Minibinder design against disease resistance protein RPM1

The binder covered a face of Vigna disease resistance protein RPM1 built from β-strands, their adjoining loops and a short helix. It paired a strand of its own with the edge of the target's sheet and laid a helix across a mixture of aromatic and polar side chains. All structures and binding outcomes described here were computed, and none was measured.

Target sequence: MDSLKGALGGNPCLRSLWIGKMDAECFPNEGLLPLSLTSLAISHCRNLKELDYKGLHQLSSLKTLSLCLCSNLQCLPEEGLPKSVSYLEIGECPLLKERCQKEGGKDWKKIAHIVTVKIW

Starting binder: QKKKKKMTEEEAIAFAFDAIYFVSKGLPEDDDFIFFSENGEVFQLSSKEAKKIAEKVLEKYGNDMEKLKELFKKYGFPKPFYELIEKKLNQ

Structure prediction before any mutation:
């Protein structure tokens, strides 16, 4: 995480961020991600179990969220996702895919309003 | 790299497939990619640098489907990455 914080500090106006193979159980820490961010992709984070709403809710410019190959990601935050999110992709995240099913999924209510949702 | 450790070939290959997907979505040139290697090294790359790495990997392996199949299995890439890379190779 210290290496990630240092890398983000090099571009405080960052708009798009792709994070691959991060070894963390919970992400992102409050204040870690720049407020300018419009797109976030998290891929191959096999130990990631939770998304931290405290680290996401201030990202009022965030439009695109992609979560791929996060096999242990269990659910979306209880509070949901930032209201600005209009594109959500969930790929090869089996636990989260189950939670986000339209019929019976416990997290469906958190994403039903999003303009574009792709789950595969 | 001026301020960062240079990627190994395996790190570049793993990154390139993710970068091809991002580049195919039309990311602005001022975007950054941050990639963690298997050993915890962090690489920060601009969209321009990411595109160059992806192009080099496709140039090197674009005609070796057996090697690409091996790489797909090793890195567990999602289906849209398969489809994009196969489309690129068949141009």
């Amino acid at each position: 995480m210290d290496s990630l914080k240092g890398a983000l500090g090099g571009n405080p106006c960052l708009r798009s961020l792709w994070i691959g193979k991060m070894d963390a159980e919970c992400f992102p820490n409050e204040g870690l991600l720049p407020l300018s961010l419009t797109s976030l992709a998290i891929s191959h984070c096999r130990n990631l179990k939770e998304l931290d709403y405290k680290g996401l809710h201030q990202l009022s410019s965030l439009k695109t969220l992609s979560l791929c190959l996060c096999s242990n990601l269990q659910c979306l935050p209880e509070e949901g996702l930032p209201k600005s999110v209009s594109y959500l992709e969930i790929g090869e995240c089996p636990l989260l895919k189950e939670r986000c099913q339209k019929e019976g999924g416990k997290d469906w209510k958190k994403i039903a309003h999003i303009v574009t949702v792709k789950i595969w | 790299q001026k301020k960062k450790k240079k990627m190994t070939e395996e790190e570049a290959i793993a990154f390139a497939f993710d970068a091809i997907y991002f580049v195919s979505k039309g990311l602005p040139e001022d975007d950054d990619f941050i990639f963690f290697s298997e050993n915890g090294e962090v690489f920060q790359l601009s969209s321009k640098e990411a595109k160059k790495i992806a192009e080099k990997v496709l140039e090197k392996y674009g005609n070796d489907m057996e090697k690409l199949k091996e790489l797909f299995k090793k890195y567990g890439f999602p289906k849209p990455f398969y489809e994009l890379i196969e489309k690129k190779l068949n141009q």

Each variant was made from the template, the best design up to that point. All substitutions were in the binder.

1. D31K with F77Y was predicted to be beneficial and became the template. Loop residue K31 kept the aspartate's hydrogen bond to target S16, added one to S39 and reached L17 and W18, plausibly through its greater length. Y77 rested against target H44 as F77 had. The contacts pointed toward K31, but neither substitution was tested alone.

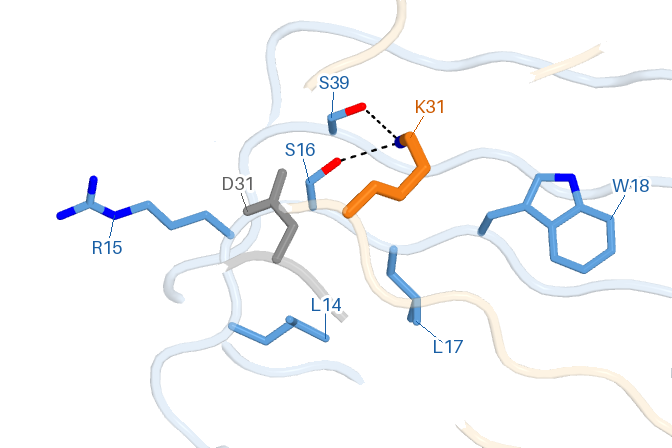
D31K near target S16, L17, W18 and S39, with the old side chain gray, the new one orange and target residues blue. Each close-up shows one of several predicted models, with close polar atoms joined by dashes; only those that persist from model to model count as bonds in the text.

2. With Y75T and P78Y, the modelled interaction got weaker, and the template stood. Position 75 only grazed the target in either form. Loop residue P78 had fitted against target L69 and E92, whereas the larger tyrosine found no lasting partner, a possible source of the loss.

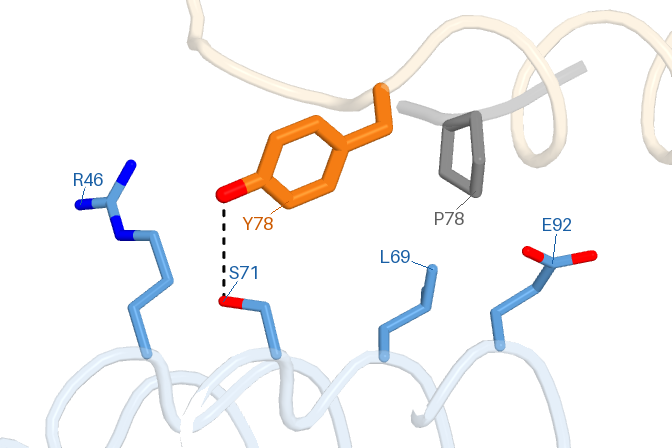
P78Y with target R46, L69, S71 and E92.

3. F36I made the design less likely to bind, by the model, and was dropped. On the binder's pairing strand, F36 had touched target L4, K21 and M22 while its backbone hydrogen-bonded to G20. The variant could not be placed reliably, so the idea that isoleucine filled this patch less well remained an inference.

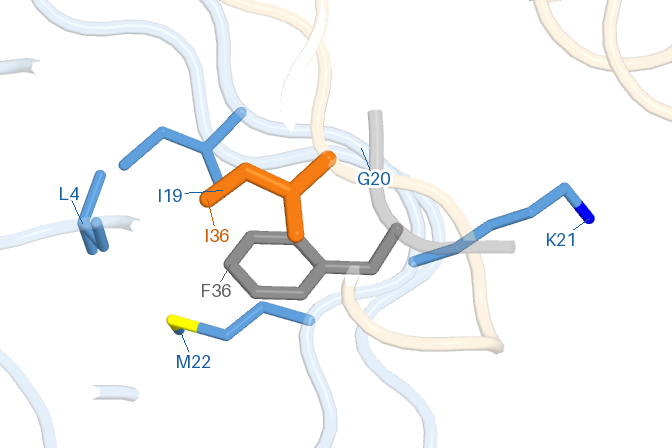
F36I with target L4, G20, K21 and M22.

4. F36I combined with S37D was predicted to be strongly deleterious and was discarded. S37 had made no consistent contact, and the binder's placement was again uncertain. The larger drop than with F36I alone suggested an added cost from aspartate, which is generally poorly suited to strands.

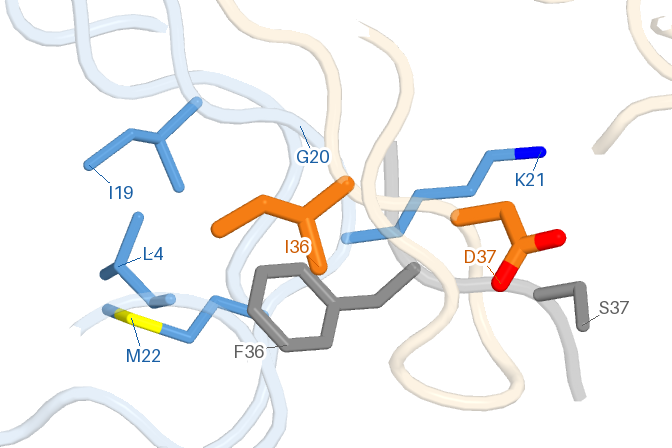
F36I and S37D with target L4 and I19 through M22.

5. E11D was predicted to be neutral, leaving the template unchanged. Neither acid engaged the target from this position in the first helix. Elsewhere, binder E38 gained a salt bridge to target K21, while binder P80 lost contact with target E92.

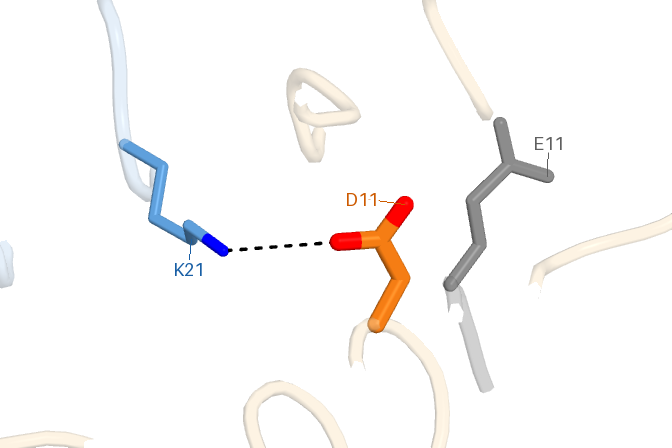
E11D with target K21.

6. F22Y and Y75F strengthened the modelled interaction, and both were kept. Y22 stayed against target W18, A41 and C68 and exchanged contact with S43 for a hydrogen bond to S66, suggesting that a hydroxyl-bearing ring suited this partly polar patch. F75 made a backbone hydrogen bond with target R46, and binder D18 and A19 gained contact with target H44 and W18, respectively. Either substitution could have contributed.

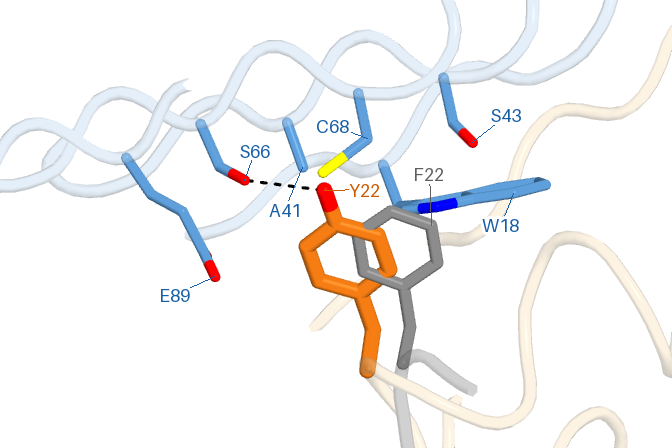
F22Y with target W18, A41, S43, S66 and C68.

7. A19K with E38R left the design far less likely to bind, by the model, and was rejected. Binder A19 had sat against target W18, and binder E38 had formed a salt bridge with target K21. No dependable arrangement emerged for the variant. Crowding at W18 and charge repulsion at K21 were both plausible causes.

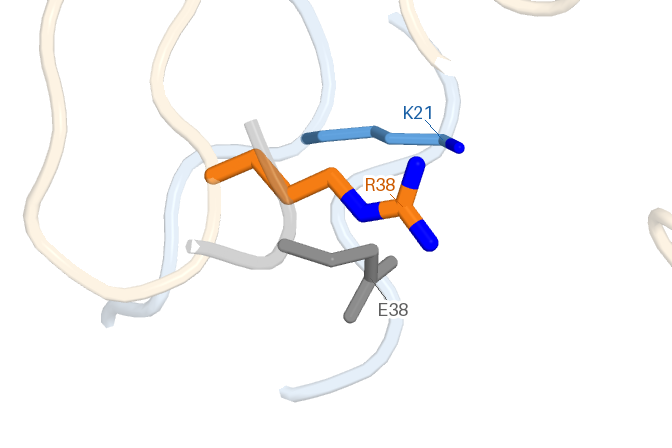
E38R near target K21, with the variant superimposed on the template's pose.

8. D32V improved the modelled interface and entered the template. Valine preserved the backbone hydrogen bonds to target S16 and W18 and the contact with L14, and also reached L17. Its hydrophobicity and preference for strands probably suited this leucine-lined edge, although binder Q44 lost a hydrogen bond to the backbone of target A7.

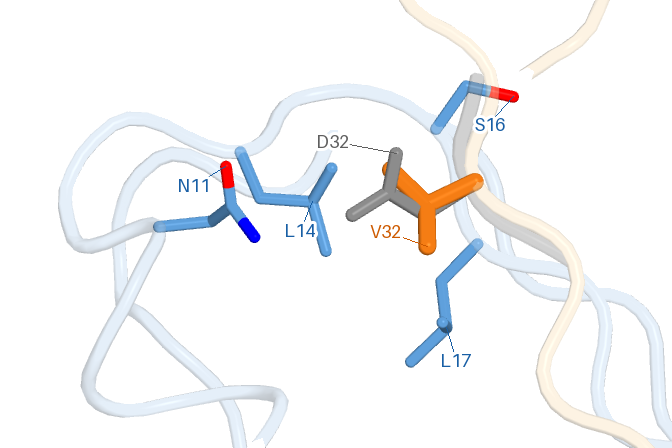
D32V with target N11, L14, S16 and L17.

9. Y77Q left the modelled interaction about as strong and was not adopted. The tyrosine had leaned on target H44 and L69, while glutamine merely brushed E92. Nearby contacts rearranged, including a new backbone hydrogen bond between binder K79 and target E92 that may have offset the loss.

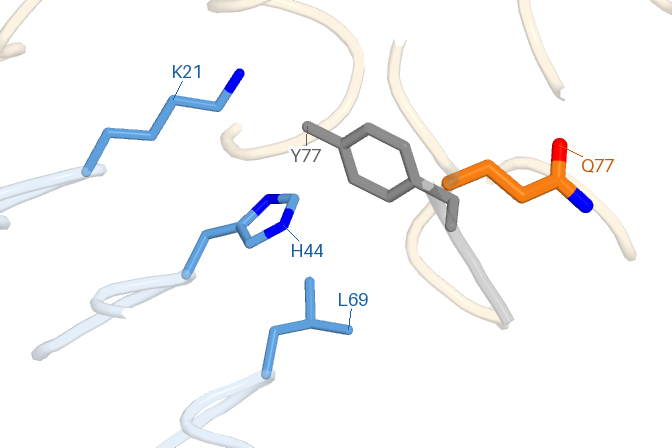
Y77Q with target K21, H44 and L69.

10. F36Q was predicted to be deleterious, so phenylalanine stayed. Glutamine retained the backbone bond to target G20 and contact with M22 but lost I19 and K21. Contacts along the binder's first helix also fell away. Strand pairing apparently could not make up for the missing ring.

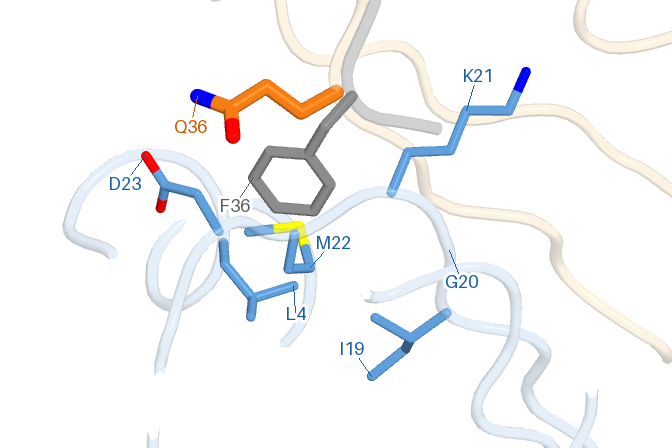
F36Q with target I19, G20, K21 and M22.

11. P28Y weakened the modelled interaction and was set aside. The proline had only skimmed target S16, and tyrosine held no regular contact. The contacts did not explain the result, though proline may have helped shape the binder's loop.

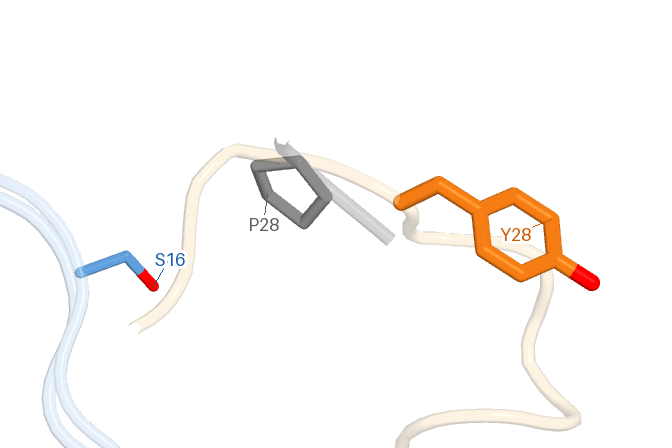
P28Y with target S16.

12. A14I with F81Y made the design more likely to bind, by the model, and gave the next template. I14 settled against target K21, which alanine had scarcely reached. Y81 kept the ring's contacts with target L69 and W120 and extended them to C68 and E92. Both appeared to cover more surface, and their contributions could not be separated.

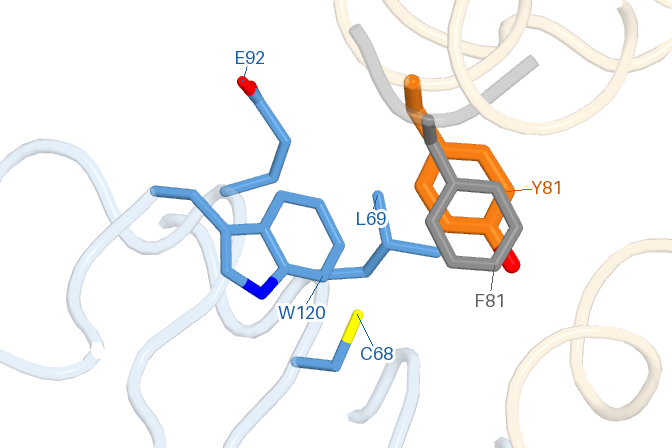
F81Y with target C68, L69, E92 and W120.

13. With F15M and D30S, the modelled interface deteriorated sharply, and neither was retained. Methionine lost the contact F15 had made with target W18, while position 30 remained peripheral. Binder D18 shifted its hydrogen bond from target H44 to S43, and binder A19 left W18. The first helix may have been unsettled, though D30S also removed a negative charge near target R15.

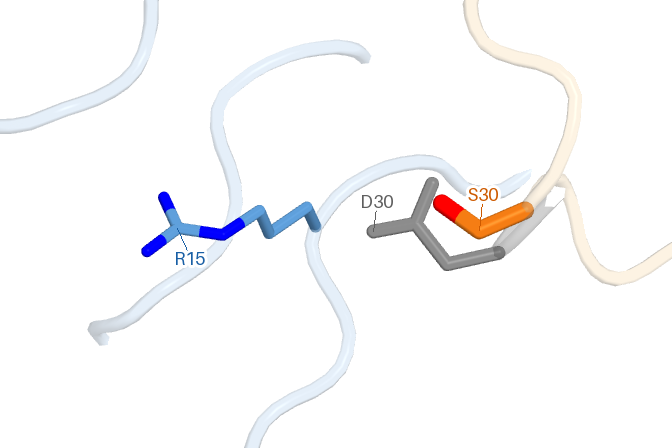
D30S with target R15.

14. F36L with F75Q made the modelled interaction much weaker, and the template was unchanged. Like glutamine before it, L36 held target G20 and M22 but lost I19 and K21. Q75 gave up a marginal contact with target R46, and binder I14, D18 and A19 lost contacts too. The result fitted a preference for F36, without isolating it.

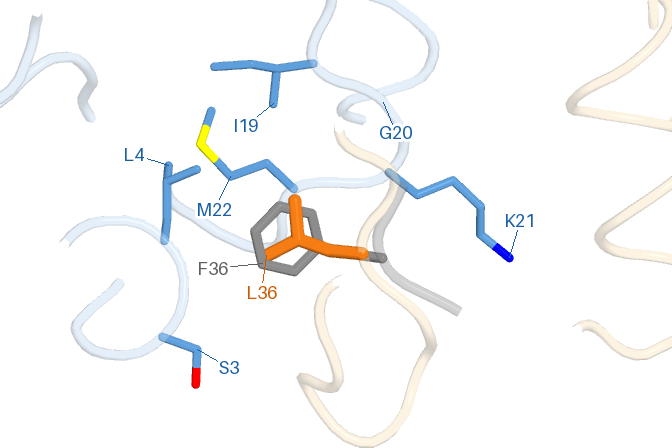
F36L with target L4 and I19 through M22.

15. D18S with F75Y was predicted to be strongly deleterious and was not carried forward. Serine still touched target W18 but lost the aspartate's hydrogen bond and contact with H44, perhaps for lack of reach. Position 75 stayed at the fringe, while binder I14, A19 and Y21 lost packing. D18S seemed the likelier cause but was not tested alone.

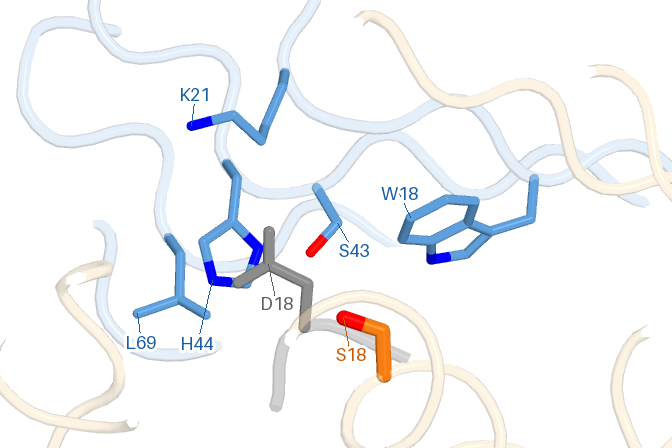
D18S with target W18, S43 and H44.

16. Y21H was predicted to be beneficial and joined the template. Histidine hydrogen-bonded to target E89 and lay against E89 and W120, just as tyrosine had, so the contacts did not account for the gain. The smaller ring may have fitted better beside the glutamate.

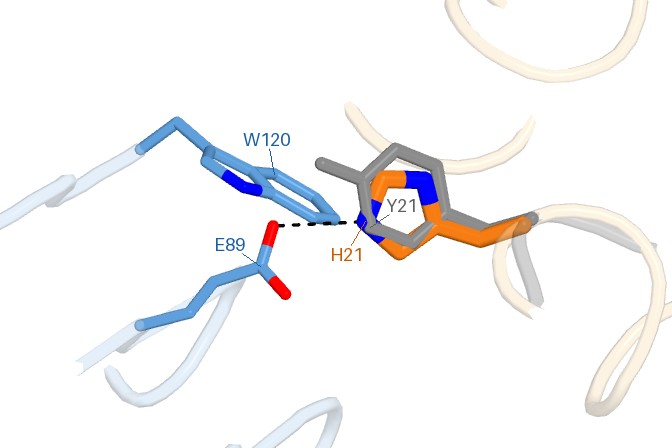
Y21H with target E89 and W120.

17. H21Y with F35L caused the modelled interface to deteriorate greatly, and the template was retained. The restored tyrosine kept target E89 but missed W120. L35 kept target W18 and K21 and added G20, yet binder D18 lost target H44 and binder A19 lost W18. Undoing Y21H probably explained part of the drop, and removing the ring at 35 may have disturbed the helix further.

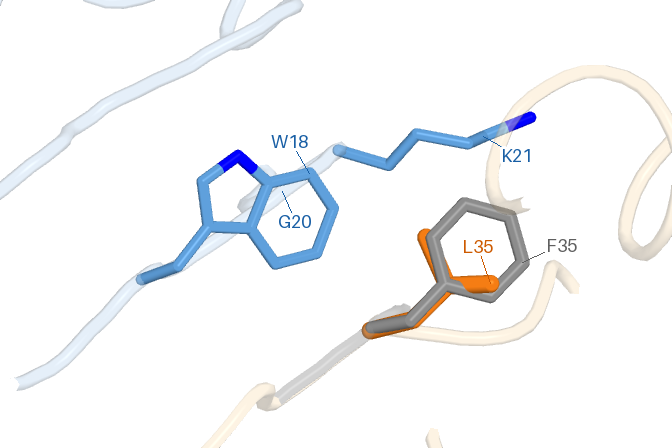
F35L with target W18, G20 and K21.

The best design was variant 16, carrying A14I, Y21H, F22Y, D31K, D32V, Y75F, F77Y and F81Y. By the model it was far more likely to bind than the starting binder, and its interface was predicted with confidence.

Final binder: QKKKKKMTEEEAIIFAFDAIHYVSKGLPEDKVFIFFSENGEVFQLSSKEAKKIAEKVLEKYGNDMEKLKELFKKFGYPKPYYELIEKKLNQ

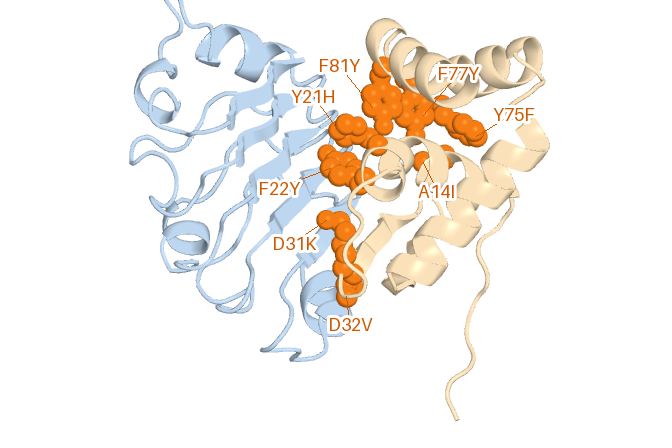
The final complex, with the target pale blue, the binder pale orange and side chains that differ from the start as orange spheres.

The predictions favored a binder strand paired with the backbone of target S16, W18 and G20 and carrying hydrophobic side chains from position 32 to 36. Valine was preferred to aspartate at 32, and every variant that replaced F36 fared worse. Target W18 was the center of the site, surrounded by binder F15, D18, A19, Y22, F33 and F35.

Along the first helix, the predictions favored hydrogen-bonding side chains, with binder D18, H21 and Y22 meeting target H44, E89 and S66, respectively. Toward the margins, the favored designs placed hydrophobic I14 against target K21, the long K31 at target S16, and compact P78 and aromatic Y81 against target L69. Among the gains, only D32V and Y21H were established singly.

The changes to avoid, by the model, were replacing F36 and putting tyrosine in place of P28. Evidence from paired substitutions also argued against removing the rings at 15 and 35, shortening D18, enlarging P78, or placing positive charges at 19 and 38. Binder positions 11 and 77 each tolerated a substitution with little predicted effect.